# Swaps in a nanobody designed against thiosulfate sulfurtransferase

The target is thiosulfate sulfurtransferase: MMEINKILETAQNRAQELGVCYRGALLPSEAHKVLQSMPEARVVDVRCRAELDWVGRIPGAIEVELLTYPGMQPNPDFLEQLTGQVADDAILLFICRSGGRSDQAATLLSQNGFTECYNILEGFEGDKDESGHRGRQSGWKAAGLPWIQG

The starting nanobody, numbered sequentially along its chain: EVQLVESGGGVVQPGGSLRLSCAASGFLDEYHTMYWYRQAAGIERELIASILRTGFAMYVDSVKGRFTISRDNSENTMYLQMNSLRAEDTGLYYCASSRYGGRKDDFERRKYWGQGTLVTVSS

This is the structural model for those sequences.
Amino acid sequence: MMEINKILETAQNRAQELGVCYRGALLPSEAHKVLQSMPEARVVDVRCRAELDWVGRIPGAIEVELLTYPGMQPNPDFLEQLTGQVADDAILLFICRSGGRSDQAATLLSQNGFTECYNILEGFEGDKDESGHRGRQSGWKAAGLPWIQG
Amino acid sequence: EVQLVESGGGVVQPGGSLRLSCAASGFLDEYHTMYWYRQAAGIERELIASILRTGFAMYVDSVKGRFTISRDNSENTMYLQMNSLRAEDTGLYYCASSRYGGRKDDFERRKYWGQGTLVTVSS
Repeated sequence: MMEINKILETAQNRAQELGVCYRGALLPSEAHKVLQSMPEARVVDVRCRAELDWVGRIPGAIEVELLTYPGMQPNPDFLEQLTGQVADDAILLFICRSGGRSDQAATLLSQNGFTECYNILEGFEGDKDESGHRGRQSGWKAAGLPWIQG
Repeated sequence: EVQLVESGGGVVQPGGSLRLSCAASGFLDEYHTMYWYRQAAGIERELIASILRTGFAMYVDSVKGRFTISRDNSENTMYLQMNSLRAEDTGLYYCASSRYGGRKDDFERRKYWGQGTLVTVSS
């Protein structure tokens, strides 16, 4: 309990420093600890279906595309699809590939009545290294957190 | 190191338009999201729009439909087209950029800010 409170406080301080409107910004390992300790917390994976199918999935995540493949077009039903699956007071931890789309998703939900939105920094795959490979320097995968592939 | 310089602010009557620019210099990679913020007198700086490298944009409700953010990655420049301006849009407009990827916990996640450009909407 006290460890989780410190994690959330750190994430909230990051959000203040970043000037974002959502509640906090979590590192992948911090997000995993929140999920293990708080049954009401849910991961929302906003990557497209192709990413989920070919790159991997986080077990138990809510999966709603912010942008669809091909062409990365906005999903016009994103808000309705997500809000139809969660309570108004849900704690939502948004993740995408590298943190950009999930920042936008967390912002959108915060503007629509959700007070407990967090961005997962680094994303699922993280940044490319010097050789152009993801999953080695940063992200959910690089942190050794649970994921599955199809 | 990223430096951001805004331009295009000025005085305009209600219902008018302005186009703001934000020129970035230094290193700005594919993981940087760019933002417009504004600050009215006596109020905390507020986010109004963001745009990914891919061009996907998000807006707060108060500006949606009136403002359009765009980005020219080849020129490292972001724009804000502001139409149908209202008195409440008066304020100092800041360009910002952030990077949420990477494992360099404090260094690479630093938010970079411009110095702001003033927009005054008055009759």

Every structure and binding outcome here comes from computation, not from experiment.

## CDR3 and CDR1

What is the predicted binding outcome of swapping D105 for alanine in the nanobody? A large reduction, so the starting design remains the baseline, the best so far. This CDR3 aspartate has no lasting contact with the target, yet the D105A variant cannot be placed reliably. The contacts do not explain the loss.

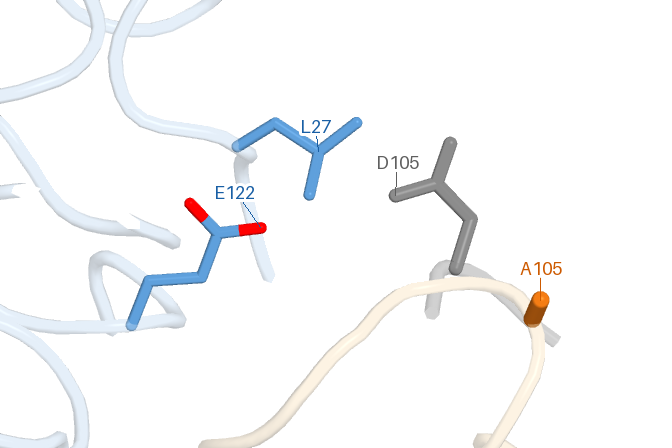
D105A overlaid on the earlier pose near target L27 and E122, with the old side chain gray, the new one orange and target residues blue. Throughout, dashed lines are the polar contacts of just the one model drawn; the discussion ignores those that don't recur across predictions.

Which way does the modelled affinity move with D105V? Sharply downward, again with no dependable binding position. Alanine and valine both remove a carboxylate, so the aspartate may help shape CDR3 without gripping the target itself.

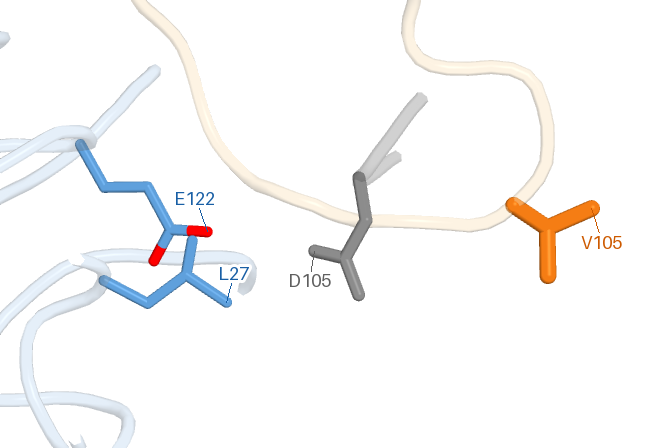
D105V overlaid on the earlier pose, beside target L27 and E122.

What should R103D do to target engagement? It is predicted to weaken it greatly. The binder's R103 only grazes target Q137, but with aspartate the docking becomes uncertain. A negative charge near target E122 could be part of the cause.

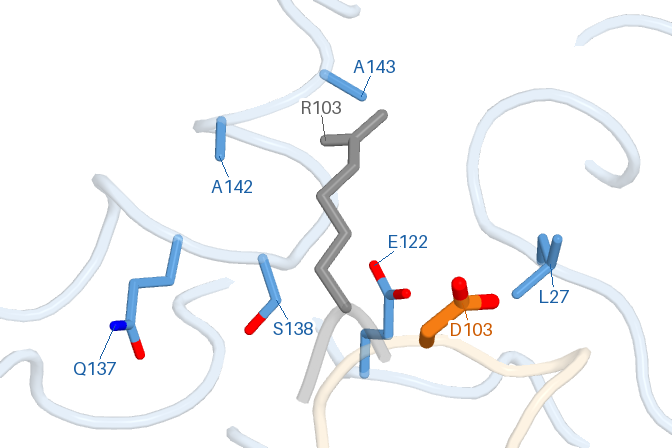
R103D overlaid on the earlier pose, near target E122, Q137 and S138.

Does Y31P outperform the baseline? No, it is predicted to fall far short. In CDR1, Y31 rests against target S98 and D127 and hydrogen-bonds to the backbone of K128, while the proline variant finds no clear fit. Proline lacks an amide hydrogen and restricts the backbone, so it may distort the loop.

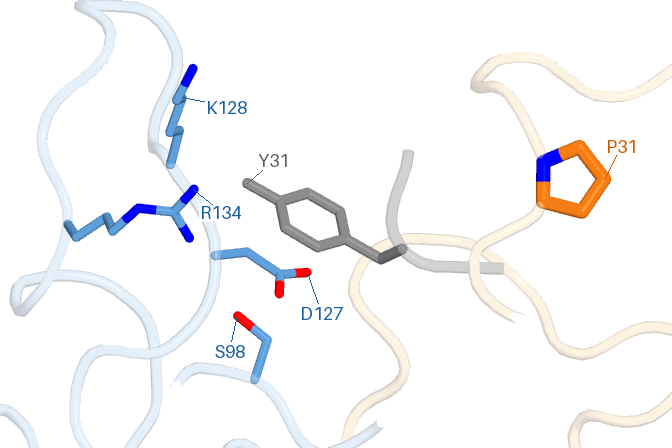
Y31P overlaid on the earlier pose, with target S98, D127, K128 and R134.

What does K104Y bring in computed binding? An improvement, and it becomes the baseline. The CDR3 lysine makes no stable contact, whereas tyrosine lies against target R14, L27 and L121 and bonds through its backbone to E122. The ring probably suits this patch because it can cover both leucines and the arginine's hydrocarbon stem. Nearby, binder Y100 leaves target L18 and L121 for G100, and binder G101 gains a backbone hydrogen bond with target D127.

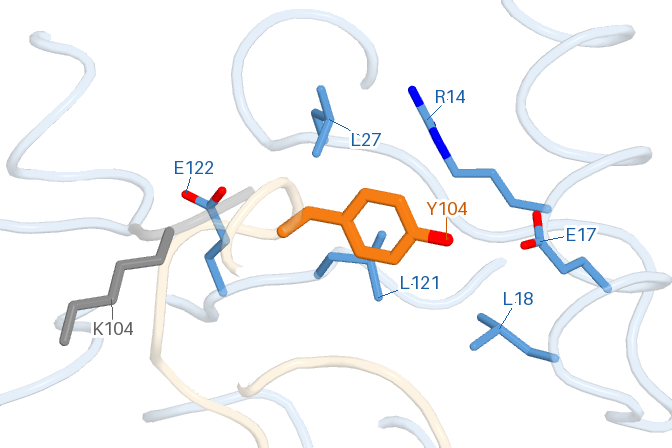
K104Y with the old binder overlaid on the new pose, among target R14, L27, L121 and E122.

Where does the expected affinity go with G101K? Far downward. The binder's G101 uses its backbone to hydrogen-bond with target S98, D127 and S138, and the lysine variant has no reliable placement. Such a close approach between backbones likely leaves little room for a side chain.

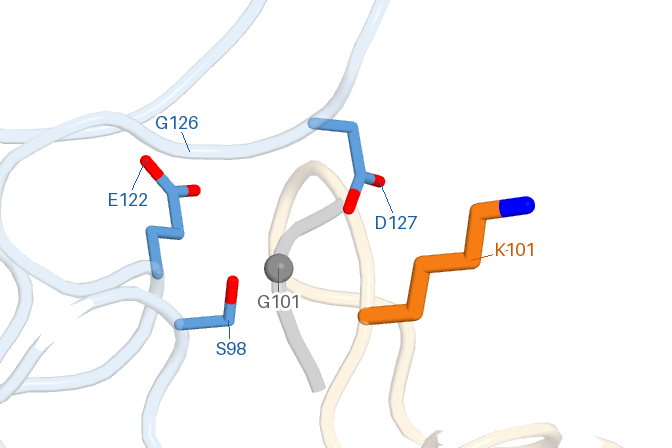
G101K beside target S98, E122, G126 and D127.

## CDR2 and the middle of CDR3

How is I51P expected to affect engagement? It should be much weaker. The binder's I51 only brushes target Q104, yet the variant has no well-defined complex. Proline may disturb the strand that holds the neighbouring S50 and L52 against the target.

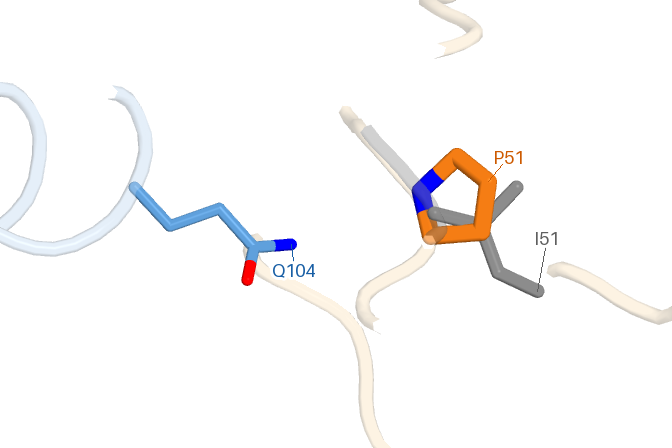
I51P overlaid on the earlier pose, next to target Q104.

Is it fair to say that R103Q beats the baseline? No, it underperforms in the prediction. The binder's arginine now leans on target S138, while glutamine only skims E122, Q137 and S138. Some contacts return elsewhere, but binder F56 loses its backbone bond to target Q104, and binder M58 and V60 part from target L108 and Q111. The nanobody may be sitting a little differently.

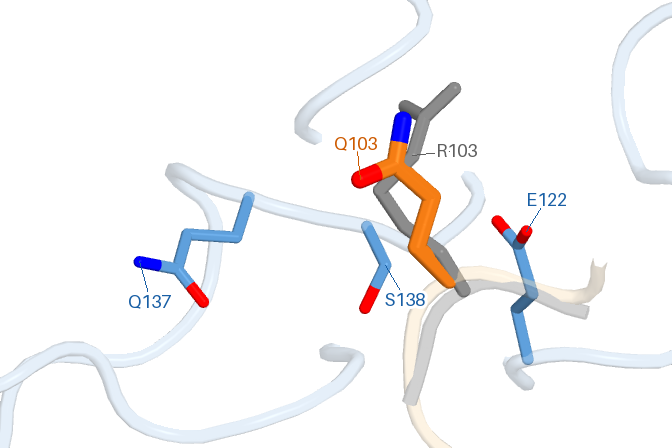
R103Q with target E122, Q137 and S138.

What is the modelled outcome of L52K? A large reduction in binding. Leucine in CDR2 fits against G100 and Q104 on a target helix, and with lysine no trustworthy arrangement emerges. Burying a charge there, close to target R101, is probably costly.

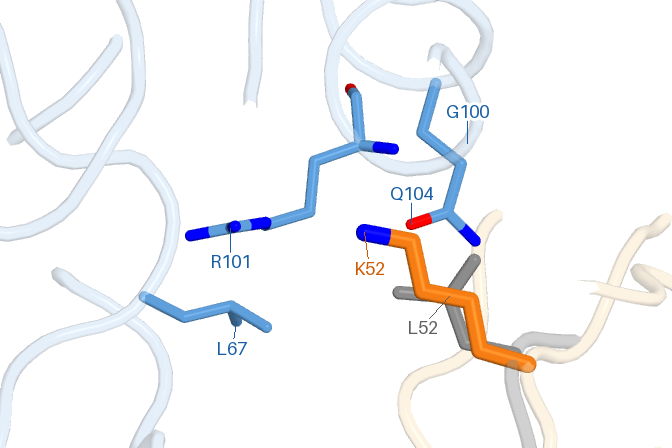
L52K overlaid on the earlier pose, near target L67, G100, R101 and Q104.

In which direction does G101R send the predicted affinity? Steeply downward. The glycine's backbone bonds to target S98, D127 and S138 give way to an uncertain complex, as with lysine. Both replacements are long and positive, so these rounds cannot separate bulk from charge.

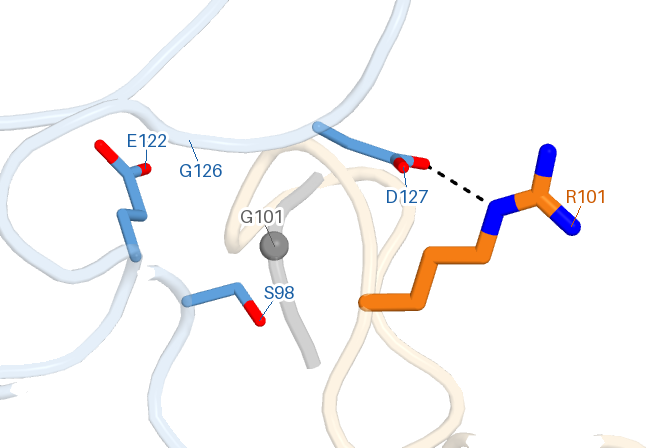
G101R beside target S98, E122, G126 and D127.

What consequence does R103L have for engagement? The prediction is a far weaker hold. Arginine touches target S138, while the leucine variant cannot be positioned with confidence. Acidic, neutral polar and hydrophobic replacements all lose, suggesting that arginine's charge or reach matters more than its sparse contacts show.

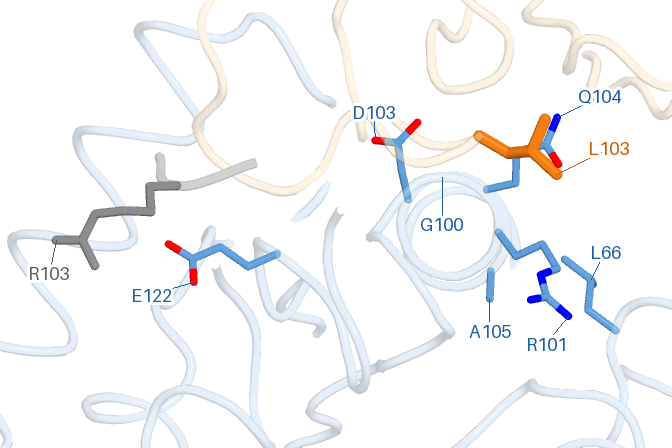
R103L overlaid on the earlier pose, with target residues including R101, D103, Q104 and E122.

Does M58V do better than the baseline? Yes, it is predicted to do far better, and the swap is carried forward alongside K104Y. Valine in CDR2 meets the same target helix residues as methionine: Q104, T107 and L108. The backbone of binder D61 also gains a hydrogen bond to target Q111. A shorter, less flexible side chain may let this face settle more snugly, though the contacts change little for so large a gain.

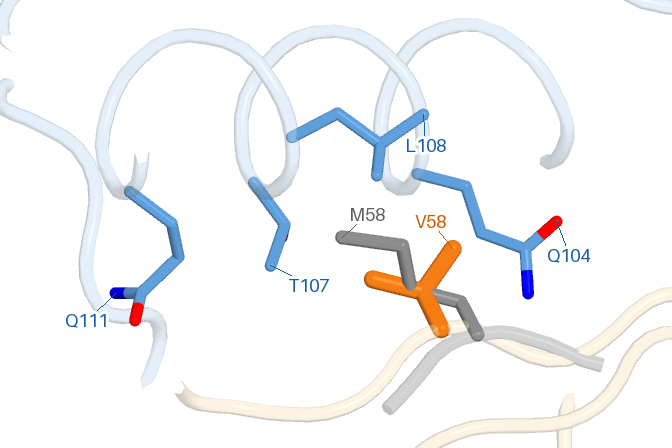
M58V against target Q104, T107, L108 and Q111.

## CDR1 and the base of CDR3

What does T33V mean for predicted binding? No meaningful shift, so the baseline keeps threonine. T33 lightly touches target G100 and D103, while the similarly shaped but nonpolar valine sits more firmly on G100. Binder E30 loses its salt bridges to target R97 and R134.

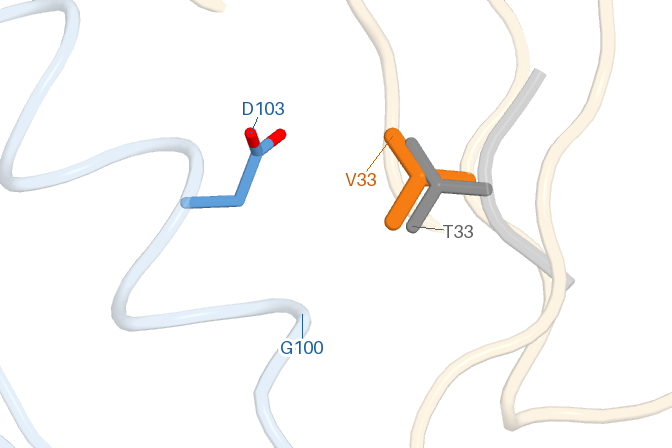
T33V near target G100 and D103.

Which way does the computed affinity move with S98Y in the binder? Upward, and this variant becomes the baseline. Serine at the base of CDR3 has no persistent partner, but tyrosine reaches L18 on a target helix. Covering that hydrophobic side chain is the likely benefit. The gain comes even though binder E30 loses its salt bridges to target R97 and R134 in this round too.

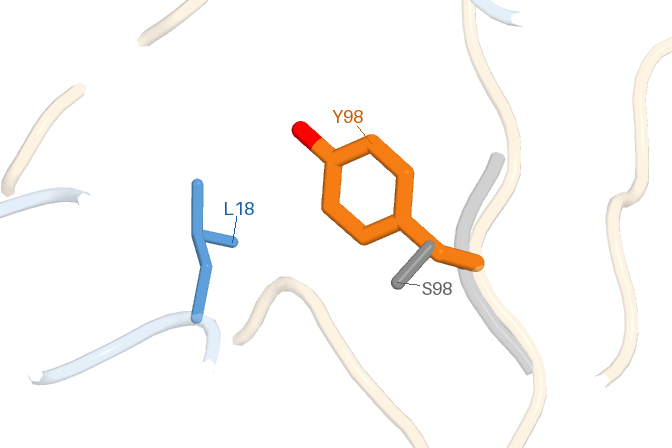
Binder S98Y next to target L18.

## Side chains across the CDRs

What should Y104W do to engagement? Probably nothing of note, so tyrosine stays. Tryptophan keeps the contacts with target R14, L27 and L121 and the backbone bond to E122, and adds L18. The extra reach may count for little because binder Y98 already covers that leucine.

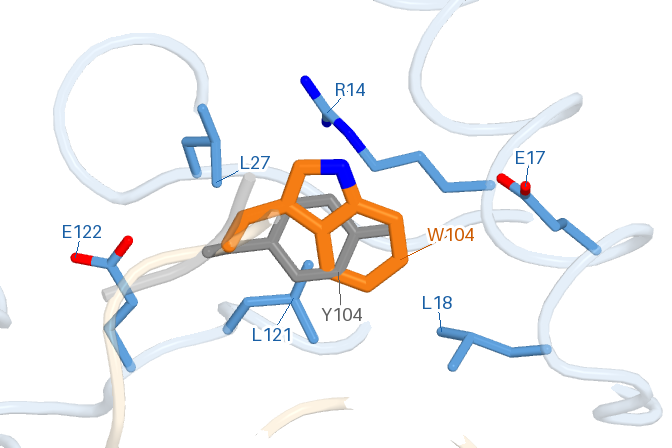
Y104W among target R14, L18, L27, L121 and E122.

Does Y100F outperform the baseline? No, predicted performance is on par, and the swap is not kept. Both rings lie against target G99, G100 and D103, but phenylalanine gives up the hydrogen bond to D103. The ring seems to matter more than the hydroxyl, although the return of binder E30's salt bridges could mask a small cost.

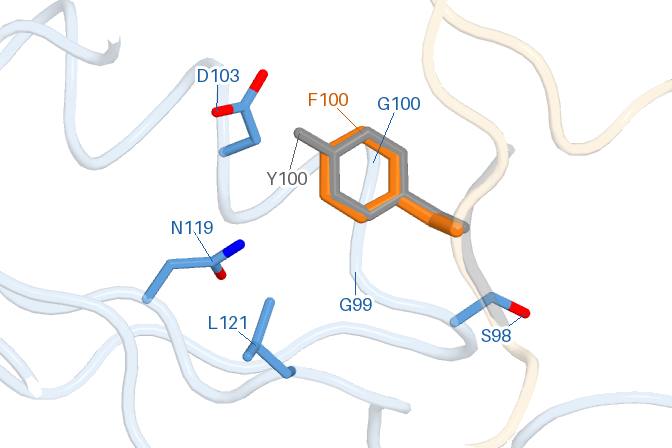
Y100F with target G99, G100, D103 and L121.

What is the expected binding outcome of Y31N? No real change, and the baseline stands. At this stage Y31 presses against target R134 and hydrogen-bonds to it. Asparagine bonds to target D127 instead, as does the backbone of binder G102, and binder E30 regains its bridge to target R134. The ring thus appears dispensable, which supports a backbone explanation for the loss with proline.

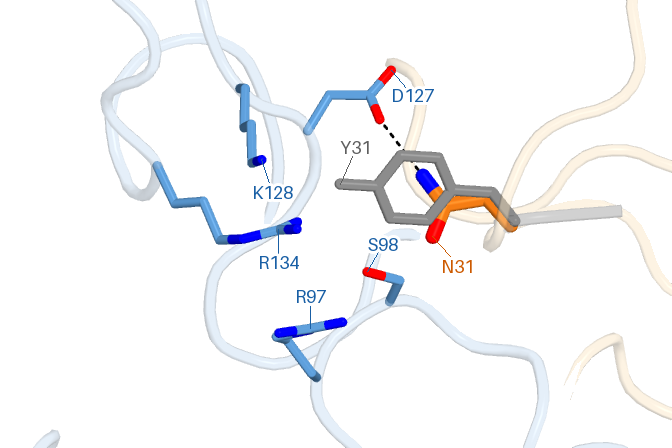
Y31N near target R97, D127, K128 and R134.

Where does the modelled affinity go with T54S? It stays about where it is, and threonine is retained. Either residue at this CDR2 position makes only glancing contact with target L67, so threonine's methyl group appears to add little.

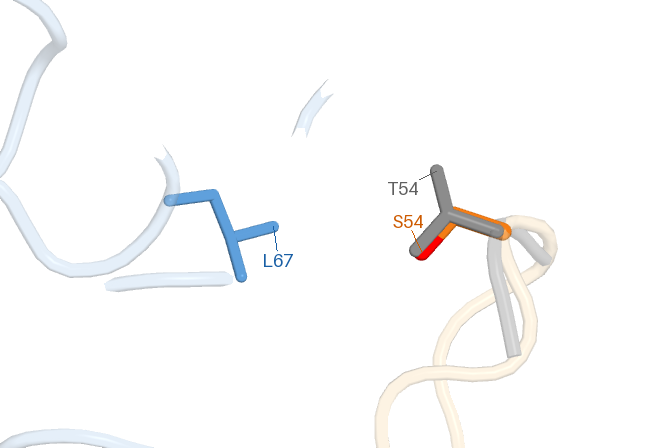
T54S beside target L67.

## The whole interface

The best design overall carries M58V, S98Y and K104Y. It is predicted to bind far better than the start, with a confidently modelled interface.

Its sequence is: EVQLVESGGGVVQPGGSLRLSCAASGFLDEYHTMYWYRQAAGIERELIASILRTGFAVYVDSVKGRFTISRDNSENTMYLQMNSLRAEDTGLYYCASYRYGGRYDDFERRKYWGQGTLVTVSS

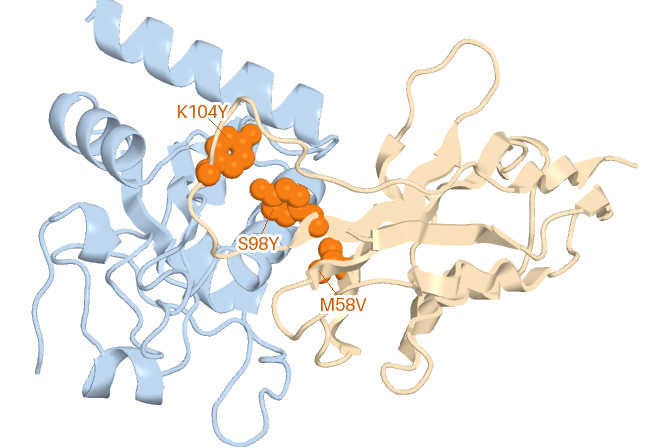
The final complex, with the target pale blue, the binder pale orange and the side chains that differ from the start as orange spheres.

What does this target want from a binder? Along the target helix running from G100 to Q111, the predictions favor nonpolar binder side chains: leucine at 52 and a compact valine at 58, flanked by F56 and V60. Binder Y35 and S50 add hydrogen bonds to target D103 and Q104.

In CDR3 they favor aromatic rings: tyrosine at 98 for target L18, tyrosine or tryptophan at 104 for the target's R14, L27 and L121 patch, and tyrosine or phenylalanine at 100. Glycine at binder position 101 pairs its backbone with the target's loops, while binder R99 forms a salt bridge with target D127.

The predictions also favor keeping the binder's R103 and D105 despite their limited contacts, and they tolerate asparagine at 31, valine at 33 and serine at 54. They argue against proline at 31 or 51, lysine at 52, and long, positively charged side chains at 101.